The target was a DUF6176 family protein from Actinomycetes, possibly a single domain of it.

Target sequence: MRVELTRFRVQAGKQEEVAEWMEFLRSHMEAVQETLEPEQMYVETIFSETLDGIDYLYWYSVRGEGGTDLYESSHWLDAKHIEFWKSCIDPAFTPVDLTAQVTMMPARVIDSMHPLPQKQSPGSLPERKH

Starting nanobody, numbered sequentially along the chain: DVQLVESGGGLVQPGGSLRLSCAASGRIFIIPLMGWFRQAPGKEREFVVAIDWDGNTKDAVSLEGRFTISRDNAKNTVYLQINSLRPEDTAVYYCASSGGFDEDLVEPGSYWWYWGQGTLVTVSS

Computed backbone of the complex, before any changes:
């Protein structure tokens, strides 16, 4: 299990575009969920903050080991997502990758974190108890 | 968050060709731009070529089109084809990624967010 948190800076004056981006994700949740399974993404949450007049987005995730990166089945969603990314995220600010120290959750939640059955590929993780 | 792994470096003869690969993993949708830099012994790292998600490319004018970038989005991999290799092309080649495609690509500063470990290309007879 891999827990990640990354801070990105928003370009000045892009508050409305960020709001549109977040509404796009909320209104297409079924398509979003389809992109999460191949990545073994169990949780993905986006937080926002305004600090000293500058907007930031925080990308929090909990992933399983050995997940593959998504591409094929969700390309229309990815294309729109990249458009928002290019419009909203400040590329001159190097993202800050925070180090996870401790992750605490009930055993029943950990037990639910396993990949759905899929075609076997070289280096696939062992099957987990459901 | 994003990992880049280069491969394909080695020893080649002048006039030869070589193809380098860079496989990306992690949150690759946050890095729609990928590119190559190189660093010869005793020199600063210099821009070679970049490609965005849509396939648009930009290369260093001084390399006269001998360096071609391509990408395979299904494999999250970019390739660097190097043709007509010269001894001065001897360098460590680094894959890099960024969240934007902008006119300041030639600088390896904060605009390039993630870097691979590099792969050595040696051009000698």
């Amino acid at each position: 299990m891999r827990v990640e948190l990354t801070r990105f800076r928003v370009q000045a004056g892009k508050q409305e575009e960020v709001a549109e981006w977040m509404e796009f994700l909320r209104s297409h949740m079924e398509a979003v969920q389809e992109t999460l399974e191949p990545e073994q993404m169990y949780v993905e949450t986006i937080f926002s903050e305004t600090l000293d007049g500058i907007d930031y987005l925080y990308w929090y995730s909990v992933r399983g080991e050995g997940g593959t990166d998504l591409y094929e089945s969700s390309h229309w969603l990815d294309a729109k997502h990249i458009e928002f990314w290019k419009s909203c995220i400040d590329p001159a600010f190097t993202p800050v990758d925070l180090t996870a120290q401790v992750t605490m959750m009930p055993a029943r939640v950990i037990d639910s974190m396993h990949p759905l059955p899929q075609k076997q590929s070289p280096g696939s993780l062992p099957e987990r108890k459901h | 968050d994003v990992q880049l792994v280069e491969s394909g470096g080695g020893l080649v003869q002048p006039g030869g060709s070589l193809r380098l690969s860079c496989a990306a993993s992690g949150r690759i949708f946050i890095i729609p731009l990928m590119g190559w830099f190189r660093q010869a012994p005793g020199k600063e790292r210099e821009f070679v070529v970049a490609i965005d998600w849509d396939g648009n490319t930009k290369d260093a004018v001084s390399l006269e089109g001998r360096f071609t970038i391509s990408r395979d989005n299904a494999k999250n991999t970019v390739y660097l084809q190097i043709n007509s290799l010269r001894p001065e092309d001897t360098a460590v080649y680094y894959c890099a990624s960024s969240g934007g495609f902008d006119e300041d690509l030639v600088e390896p500063g904060s605009y390039w967010w993630y870097w691979g470990q590099g792969t050595l290309v040696t051009v000698s007879s």

All structures and binding outcomes here are in silico predictions, not measurements.

The first mutant combined W53F in CDR2 with Y114Q in CDR3. Trp53 had rested against the target's Tyr71 and Ile82, while Tyr114 only grazed its Pro95 and Asp97. The predicted effect on binding, judged against the parent, was a reduction. The mutant could not be placed reliably on the target, so its contacts were unknown. Both swaps trimmed aromatic surface, which may have mattered, but neither could be blamed alone. The starting design remained the parent.

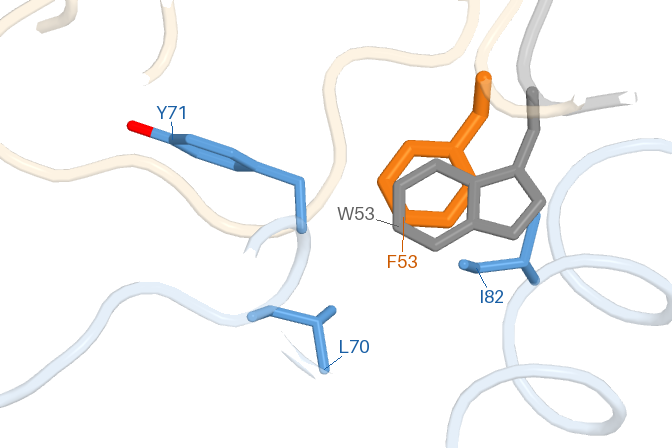
W53F near the target's Leu70, Tyr71 and Ile82, with the old side chain in gray, the new one in orange and target residues in blue. These views use one predicted model apiece and draw its polar contacts as dashes; a bond that most other predictions lack is treated as absent in the text.

S98L and W113H both fell in CDR3. Ser98 had no lasting contact, whereas Trp113 lay against the target's Phe8, Trp85, Ile89, Pro91 and Pro95 and hydrogen-bonded to the Pro91 backbone. The mutant's predicted grip loosened greatly, and the parent was kept. No dependable pose emerged. Histidine is smaller and more polar than tryptophan and probably covered this hydrophobic patch poorly, although Leu98 may also have contributed.

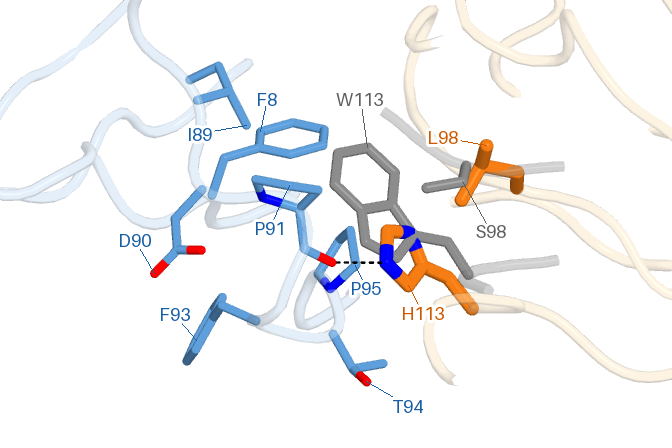
W113H and S98L, with target residues including Phe8, Ile89, Pro91 and Pro95.

Next came R27K in CDR1 with W53Y. Arg27 had packed against the target's Trp59 and hydrogen-bonded to that residue's backbone and to Ser61; Trp53 had touched Tyr71 and Ile82. The modelled hold was neither firmer nor looser than the parent's, and the swaps were not adopted. Lys27 made a backbone hydrogen bond with the target's Arg63 instead, and Tyr53 kept only Ile82. The binder's Ile30 also traded Phe8 and Trp85 for Ile82. Preserving a positive charge and an aromatic ring may have let the interface rearrange at little cost.

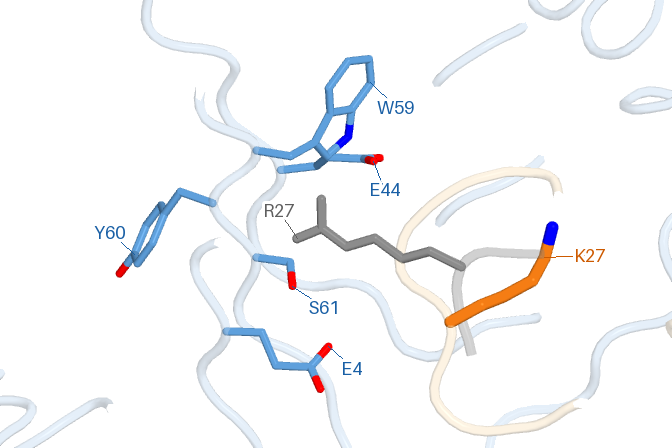
R27K beside the target's Glu4, Glu44, Trp59 and Ser61.

R27K was then paired with Y114T, changing the arginine that engaged the target's Trp59 and Ser61 and the tyrosine that brushed Pro95 and Asp97. Predicted binding trailed that of the parent, which stayed in place. The model gave no trustworthy pose. Since Lys27 had been tolerated in the previous mutant, suspicion fell on Thr114 or on the combination. Both mutants lacking a ring at 114 had now done worse, suggesting that it mattered more than its light contacts implied.

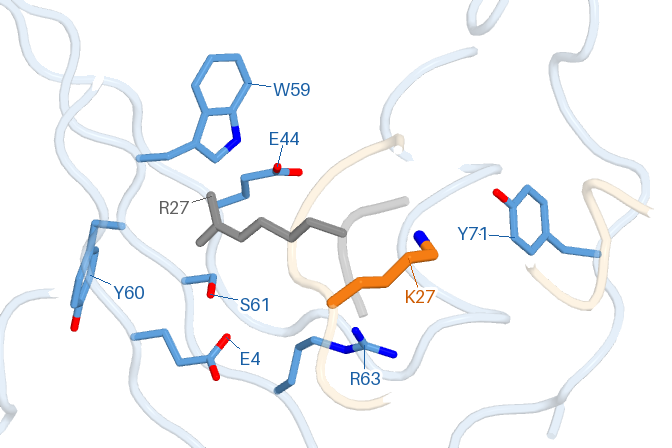
R27K with target residues including Trp59, Ser61, Arg63 and Tyr71.

The fifth mutant carried F29I in CDR1 and S110T in CDR3. Phe29 had leaned on the target's Trp59 and His81, and Ser110 had hydrogen-bonded to the backbone of its Ala92. The computed effect on binding was neutral, leaving the parent unchanged. Ile29 retained only Trp59, and Thr110 made no stable contact. The binder's Arg27 lost its bond to the Trp59 backbone, while its Asp1 was no longer close to the target's like-charged Asp97. These changes may have offset one another, and neither original side chain appeared essential.

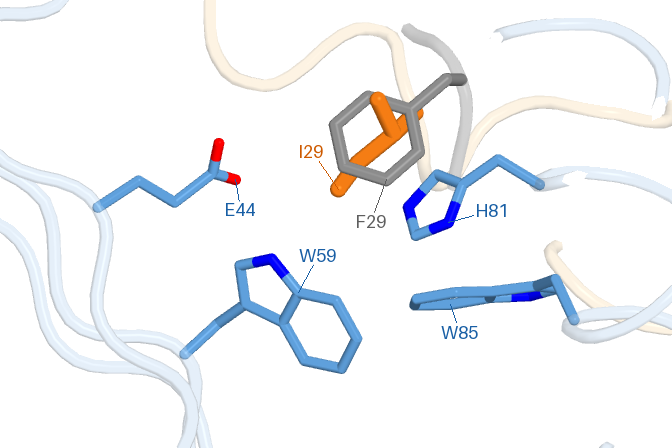
F29I among the target's Glu44, Trp59, His81 and Trp85.

R27H and W113D altered both Arg27, the partner of the target's Trp59 and Ser61, and Trp113, which spanned the patch from Phe8 to Pro95. The predicted grip loosened sharply, and both swaps were dropped. There was no reliable pose to inspect. Histidine lacks arginine's reach and is mostly uncharged, while aspartate would bring a charge onto a nonpolar surface. Either could have caused the loss.

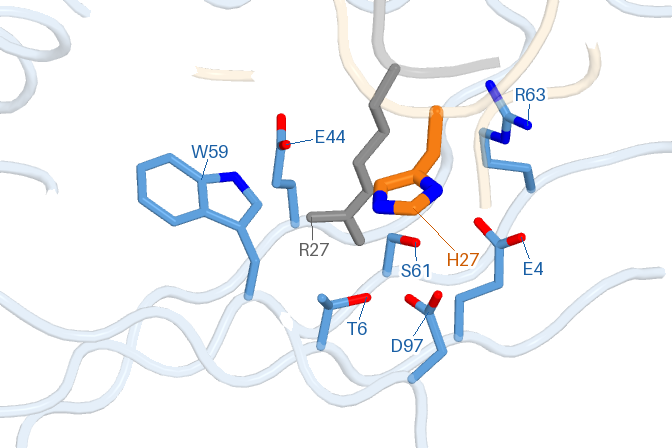
R27H laid onto the parent's pose, near the target's Glu4, Glu44, Trp59 and Ser61.

The same positions then received R27E and W113L, again replacing the arginine at the target's Trp59 and Ser61 and the tryptophan over its hydrophobic patch. Judged against the parent, the modelled hold was far looser, so the parent stood. The binding geometry was again uncertain. Glu27 reversed the charge near the target's acidic Glu4 and Glu44, plausibly causing repulsion. Leu113 was hydrophobic but had neither the broad ring nor its hydrogen-bond donor. The pairing left their separate costs unknown.

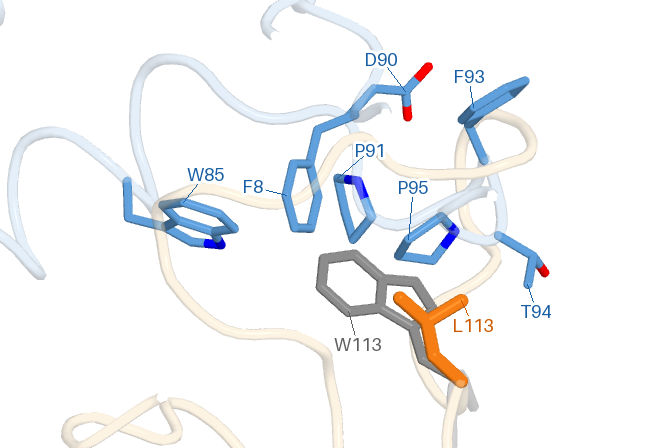
W113L laid onto the parent's pose, with the target's Phe8, Trp85, Pro91 and Pro95.

D52W in CDR2 was tested with Y114W. Asp52 had no regular partner, and Tyr114 sat lightly against the target's Pro95 and Asp97. Predicted binding resembled that of the parent, and neither swap was retained. Trp114 packed against Pro95, but Trp52 found no steady contact. As the pose shifted, the binder's Ile30 exchanged Phe8 for His81 and Ile82, its Gly99 gained a backbone hydrogen bond with Trp85, and its Arg27 stopped packing on Trp59. The added bulk seemed to redistribute contacts without a net gain.

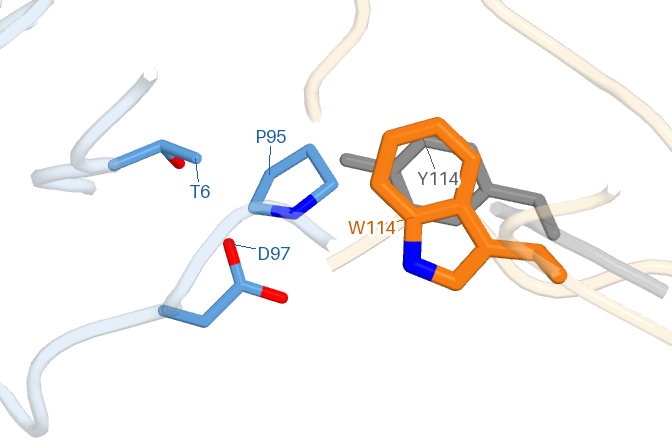
Y114W next to the target's Thr6, Pro95 and Asp97.

I30S and P32W changed two nearby CDR1 residues. Ile30 had packed against the target's Phe8 and Trp85, and Pro32 against its Ile82. The predicted effect on binding was a large improvement, and this mutant became the parent. In a shifted pose, Trp32 took over Phe8 and Trp85, while Ser30 merely skimmed Tyr71. The binder's Phe29 gained Phe8, its Ile31 gained His81 and Ile82, and its Asp1 moved clear of the like-charged Glu4. A large ring probably suited this aromatic surface, and removing proline may have freed the loop to settle, though the swaps were not tested separately.

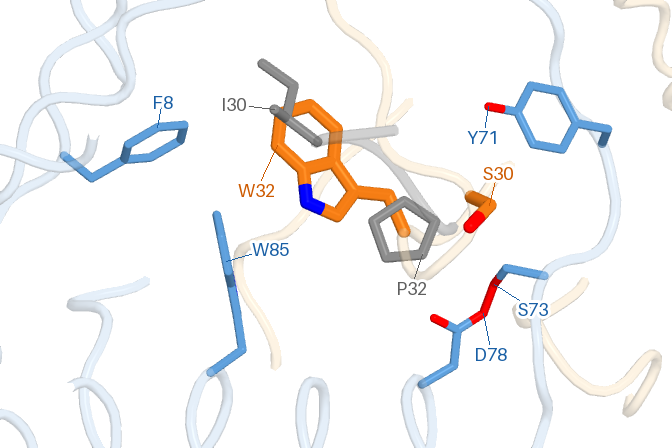
I30S and P32W, with the old binder laid onto the new pose, near the target's Phe8, Tyr71 and Trp85.

D102A and L105F replaced two CDR3 residues that had no persistent contact with the target. The computed grip loosened, and the I30S/P32W parent was kept. Neither new side chain engaged the target, yet the binder lost packing elsewhere: Ile31 on His81, Trp53 on Ala79 and Phe101 on Ile82. A change in loop shape might have been responsible, but the contacts did not reveal the cause.

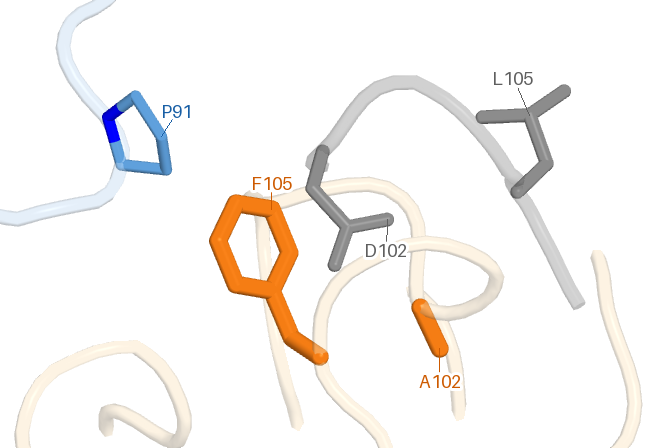
L105F and D102A, with the old binder laid onto the new pose and the target's Pro91 shown.

I28G and I31M returned to CDR1. In the parent, Ile28 touched the target's Leu70, and Ile31 lay against His81, Ile82 and Trp85 in a target helix. The predicted hold was firmer, and both swaps were carried forward. Gly28 formed a backbone-to-backbone hydrogen bond with the target's Asp69, and Met31 packed on Asp69 and Leu70. The binder's Gly26 gained a backbone hydrogen bond with Arg63, its Arg27 formed a salt bridge with Glu4, and its Trp32 exchanged Phe8 for Ile82. Replacing two stiff, branched residues with flexible ones may have let CDR1 fit closer to the target's loop.

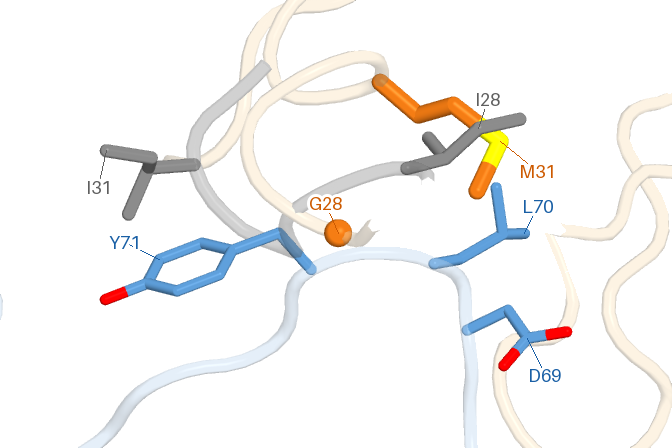
I31M and I28G, with the old binder laid onto the new pose, beside the target's Asp69, Leu70 and Tyr71.

The following mutant held G100S and D104E in CDR3. Gly100 had only just reached the target's Pro91, and Asp104 had no consistent contact. Modelled binding was similar to that of the parent, which was retained. Ser100 still only grazed Pro91, and Glu104 stayed unengaged. The binder's Tyr114 gained packing on Asp97, while its Arg27 lost the salt bridge with Glu4. These modest swaps at the margin apparently changed little overall.

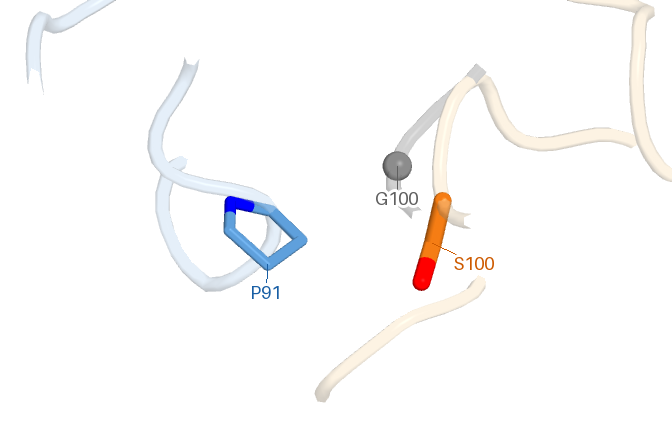
G100S near the target's Pro91.

G26L and G100E replaced a glycine in each of CDR1 and CDR3. Gly26 had made backbone hydrogen bonds with the target's Arg63 and Asp69, and Gly100 had brushed Pro91. The predicted effect on binding was a steep reduction, so the parent did not change. The pose shifted, Leu26 had no stable contact, and the binder's Arg27 lost both its packing and its salt bridge with Glu4. New packing by Glu100 on Pro91, Met31 on Asp78 and Trp53 on His75 did not compensate. Leucine may have disrupted a close backbone approach that glycine allowed, although Glu100 could have shared the blame.

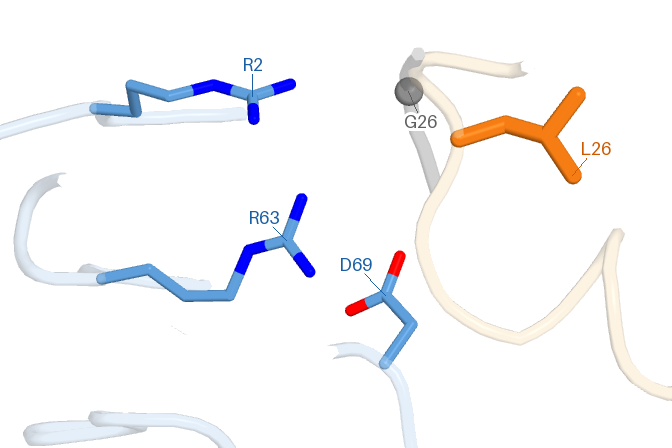
G26L beside the target's Arg2, Arg63 and Asp69.

R27M was combined with G99E in CDR3. Arg27 by now packed against and formed a salt bridge with the target's Glu4, and hydrogen-bonded to Thr6, Ser61 and the Trp59 backbone. Gly99 made a backbone hydrogen bond with the target's Trp85. The modelled grip loosened drastically, and the mutant was set aside. It had no well-defined pose. Methionine is long but cannot reproduce arginine's charged network, and glutamate may have crowded the backbone at 99.

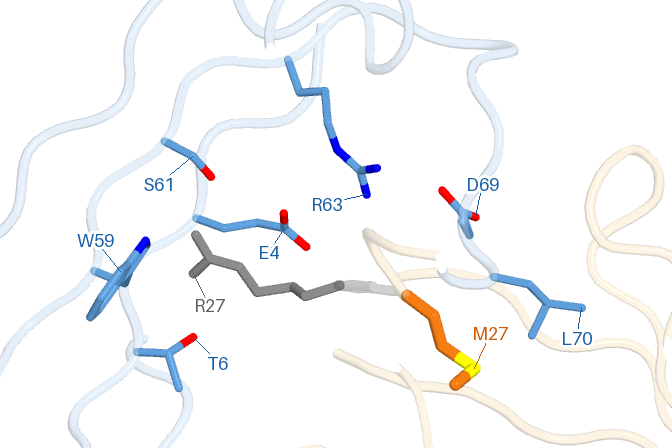
R27M laid onto the parent's pose, among the target's Glu4, Thr6, Trp59 and Ser61.

F29E and S110D introduced two acidic side chains. Phe29 had packed against the target's Phe8, Trp59 and Trp85, while Ser110 no longer had a steady partner. Judged against the parent, the predicted hold was firmer, making this mutant the new parent. Glu29 hydrogen-bonded to the target's His81 and packed on Trp85, despite lying near the like-charged Glu44; Asp110 remained unengaged. The binder's Arg27 left Glu4 and Thr6, forming a salt bridge with Glu44 and packing on Phe8, and its Asp1 came close to Glu4 again. Removing the phenyl ring may have made room for Arg27, whose charge could have eased the repulsion between the glutamates. A contribution from Asp110 could not be excluded.

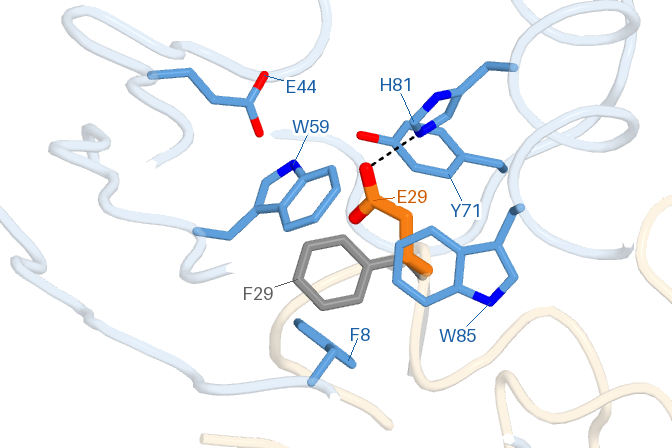
F29E among the target's Phe8, Glu44, Trp59, His81 and Trp85.

R27F came with W53V. Arg27 had packed against the target's Phe8 and Trp59, paired with Glu44 and hydrogen-bonded to Ser61, and Trp53 had rested on Ile82. Predicted binding fell far behind that of the parent, and neither swap was kept. The model could not settle on a pose. Phenylalanine would offer packing but leave the binder's Glu29 and the target's Glu44 without a positive charge to balance them, while valine might not reach Ile82.

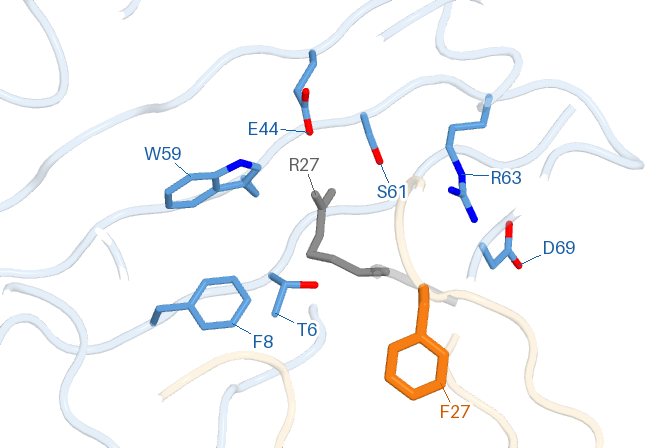
R27F laid onto the parent's pose, near the target's Phe8, Glu44, Trp59 and Ser61.

M31L and W32G revisited the end of CDR1. Met31 had touched the target's Asp69 and Leu70, and Trp32 had covered its Tyr71, His81, Ile82 and Trp85. The computed effect on binding was a large reduction, and the parent was retained. No reliable pose was obtained. Removing the entire tryptophan side chain seemed the likelier cause, though the milder M31L was never tested alone.

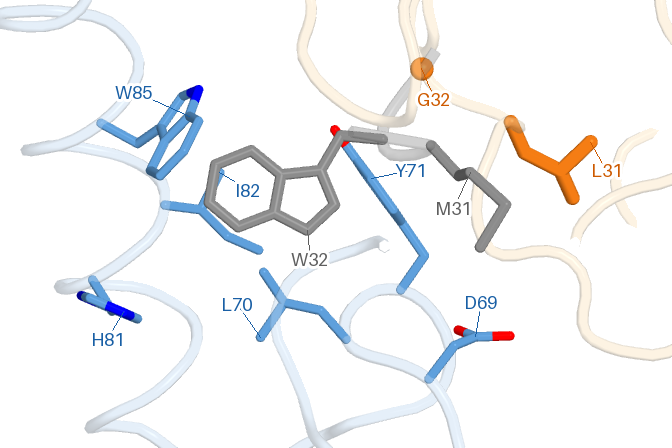
W32G and M31L with the target's Asp69, Leu70, Tyr71, His81, Ile82 and Trp85.

The best design overall carried I28G, F29E, I30S, I31M, P32W and S110D. It was predicted to bind far better than the starting nanobody, with a confidently modelled interface.

Final sequence: DVQLVESGGGLVQPGGSLRLSCAASGRGESMWLMGWFRQAPGKEREFVVAIDWDGNTKDAVSLEGRFTISRDNAKNTVYLQINSLRPEDTAVYYCASSGGFDEDLVEPGDYWWYWGQGTLVTVSS

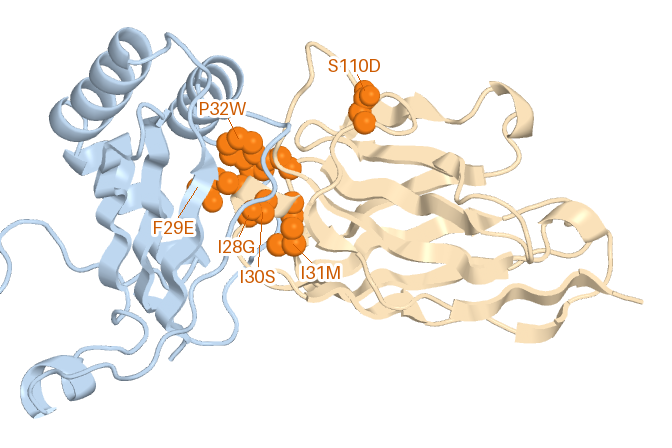
The whole final complex, with the target in pale blue, the binder in pale orange and the side chains that differ from the start as orange spheres.

Against this target, the predictions favored two large aromatic anchors on the binder: Trp32 against the target's Tyr71, His81, Ile82 and Trp85, and Trp113 across Phe8, Trp85, Pro91 and Pro95. They also favored a long, positive side chain at binder position 27, with arginine reaching the target's Glu44 and Ser61, and accommodated glutamate at 29, bonded to His81. Glycines at 26 and 28 with methionine at 31 suited the target surface around Arg63, Asp69 and Leu70. Tryptophan or tyrosine was tolerated at binder positions 53 and 114, and Gly99 and Phe101 gave further support at the target's Trp85.

Although swaps were always tested in pairs, the predictions argued against shrinking either tryptophan anchor, removing the positive charge at 27, dropping the ring at 114, or putting bulky side chains in place of Gly26 and Gly99.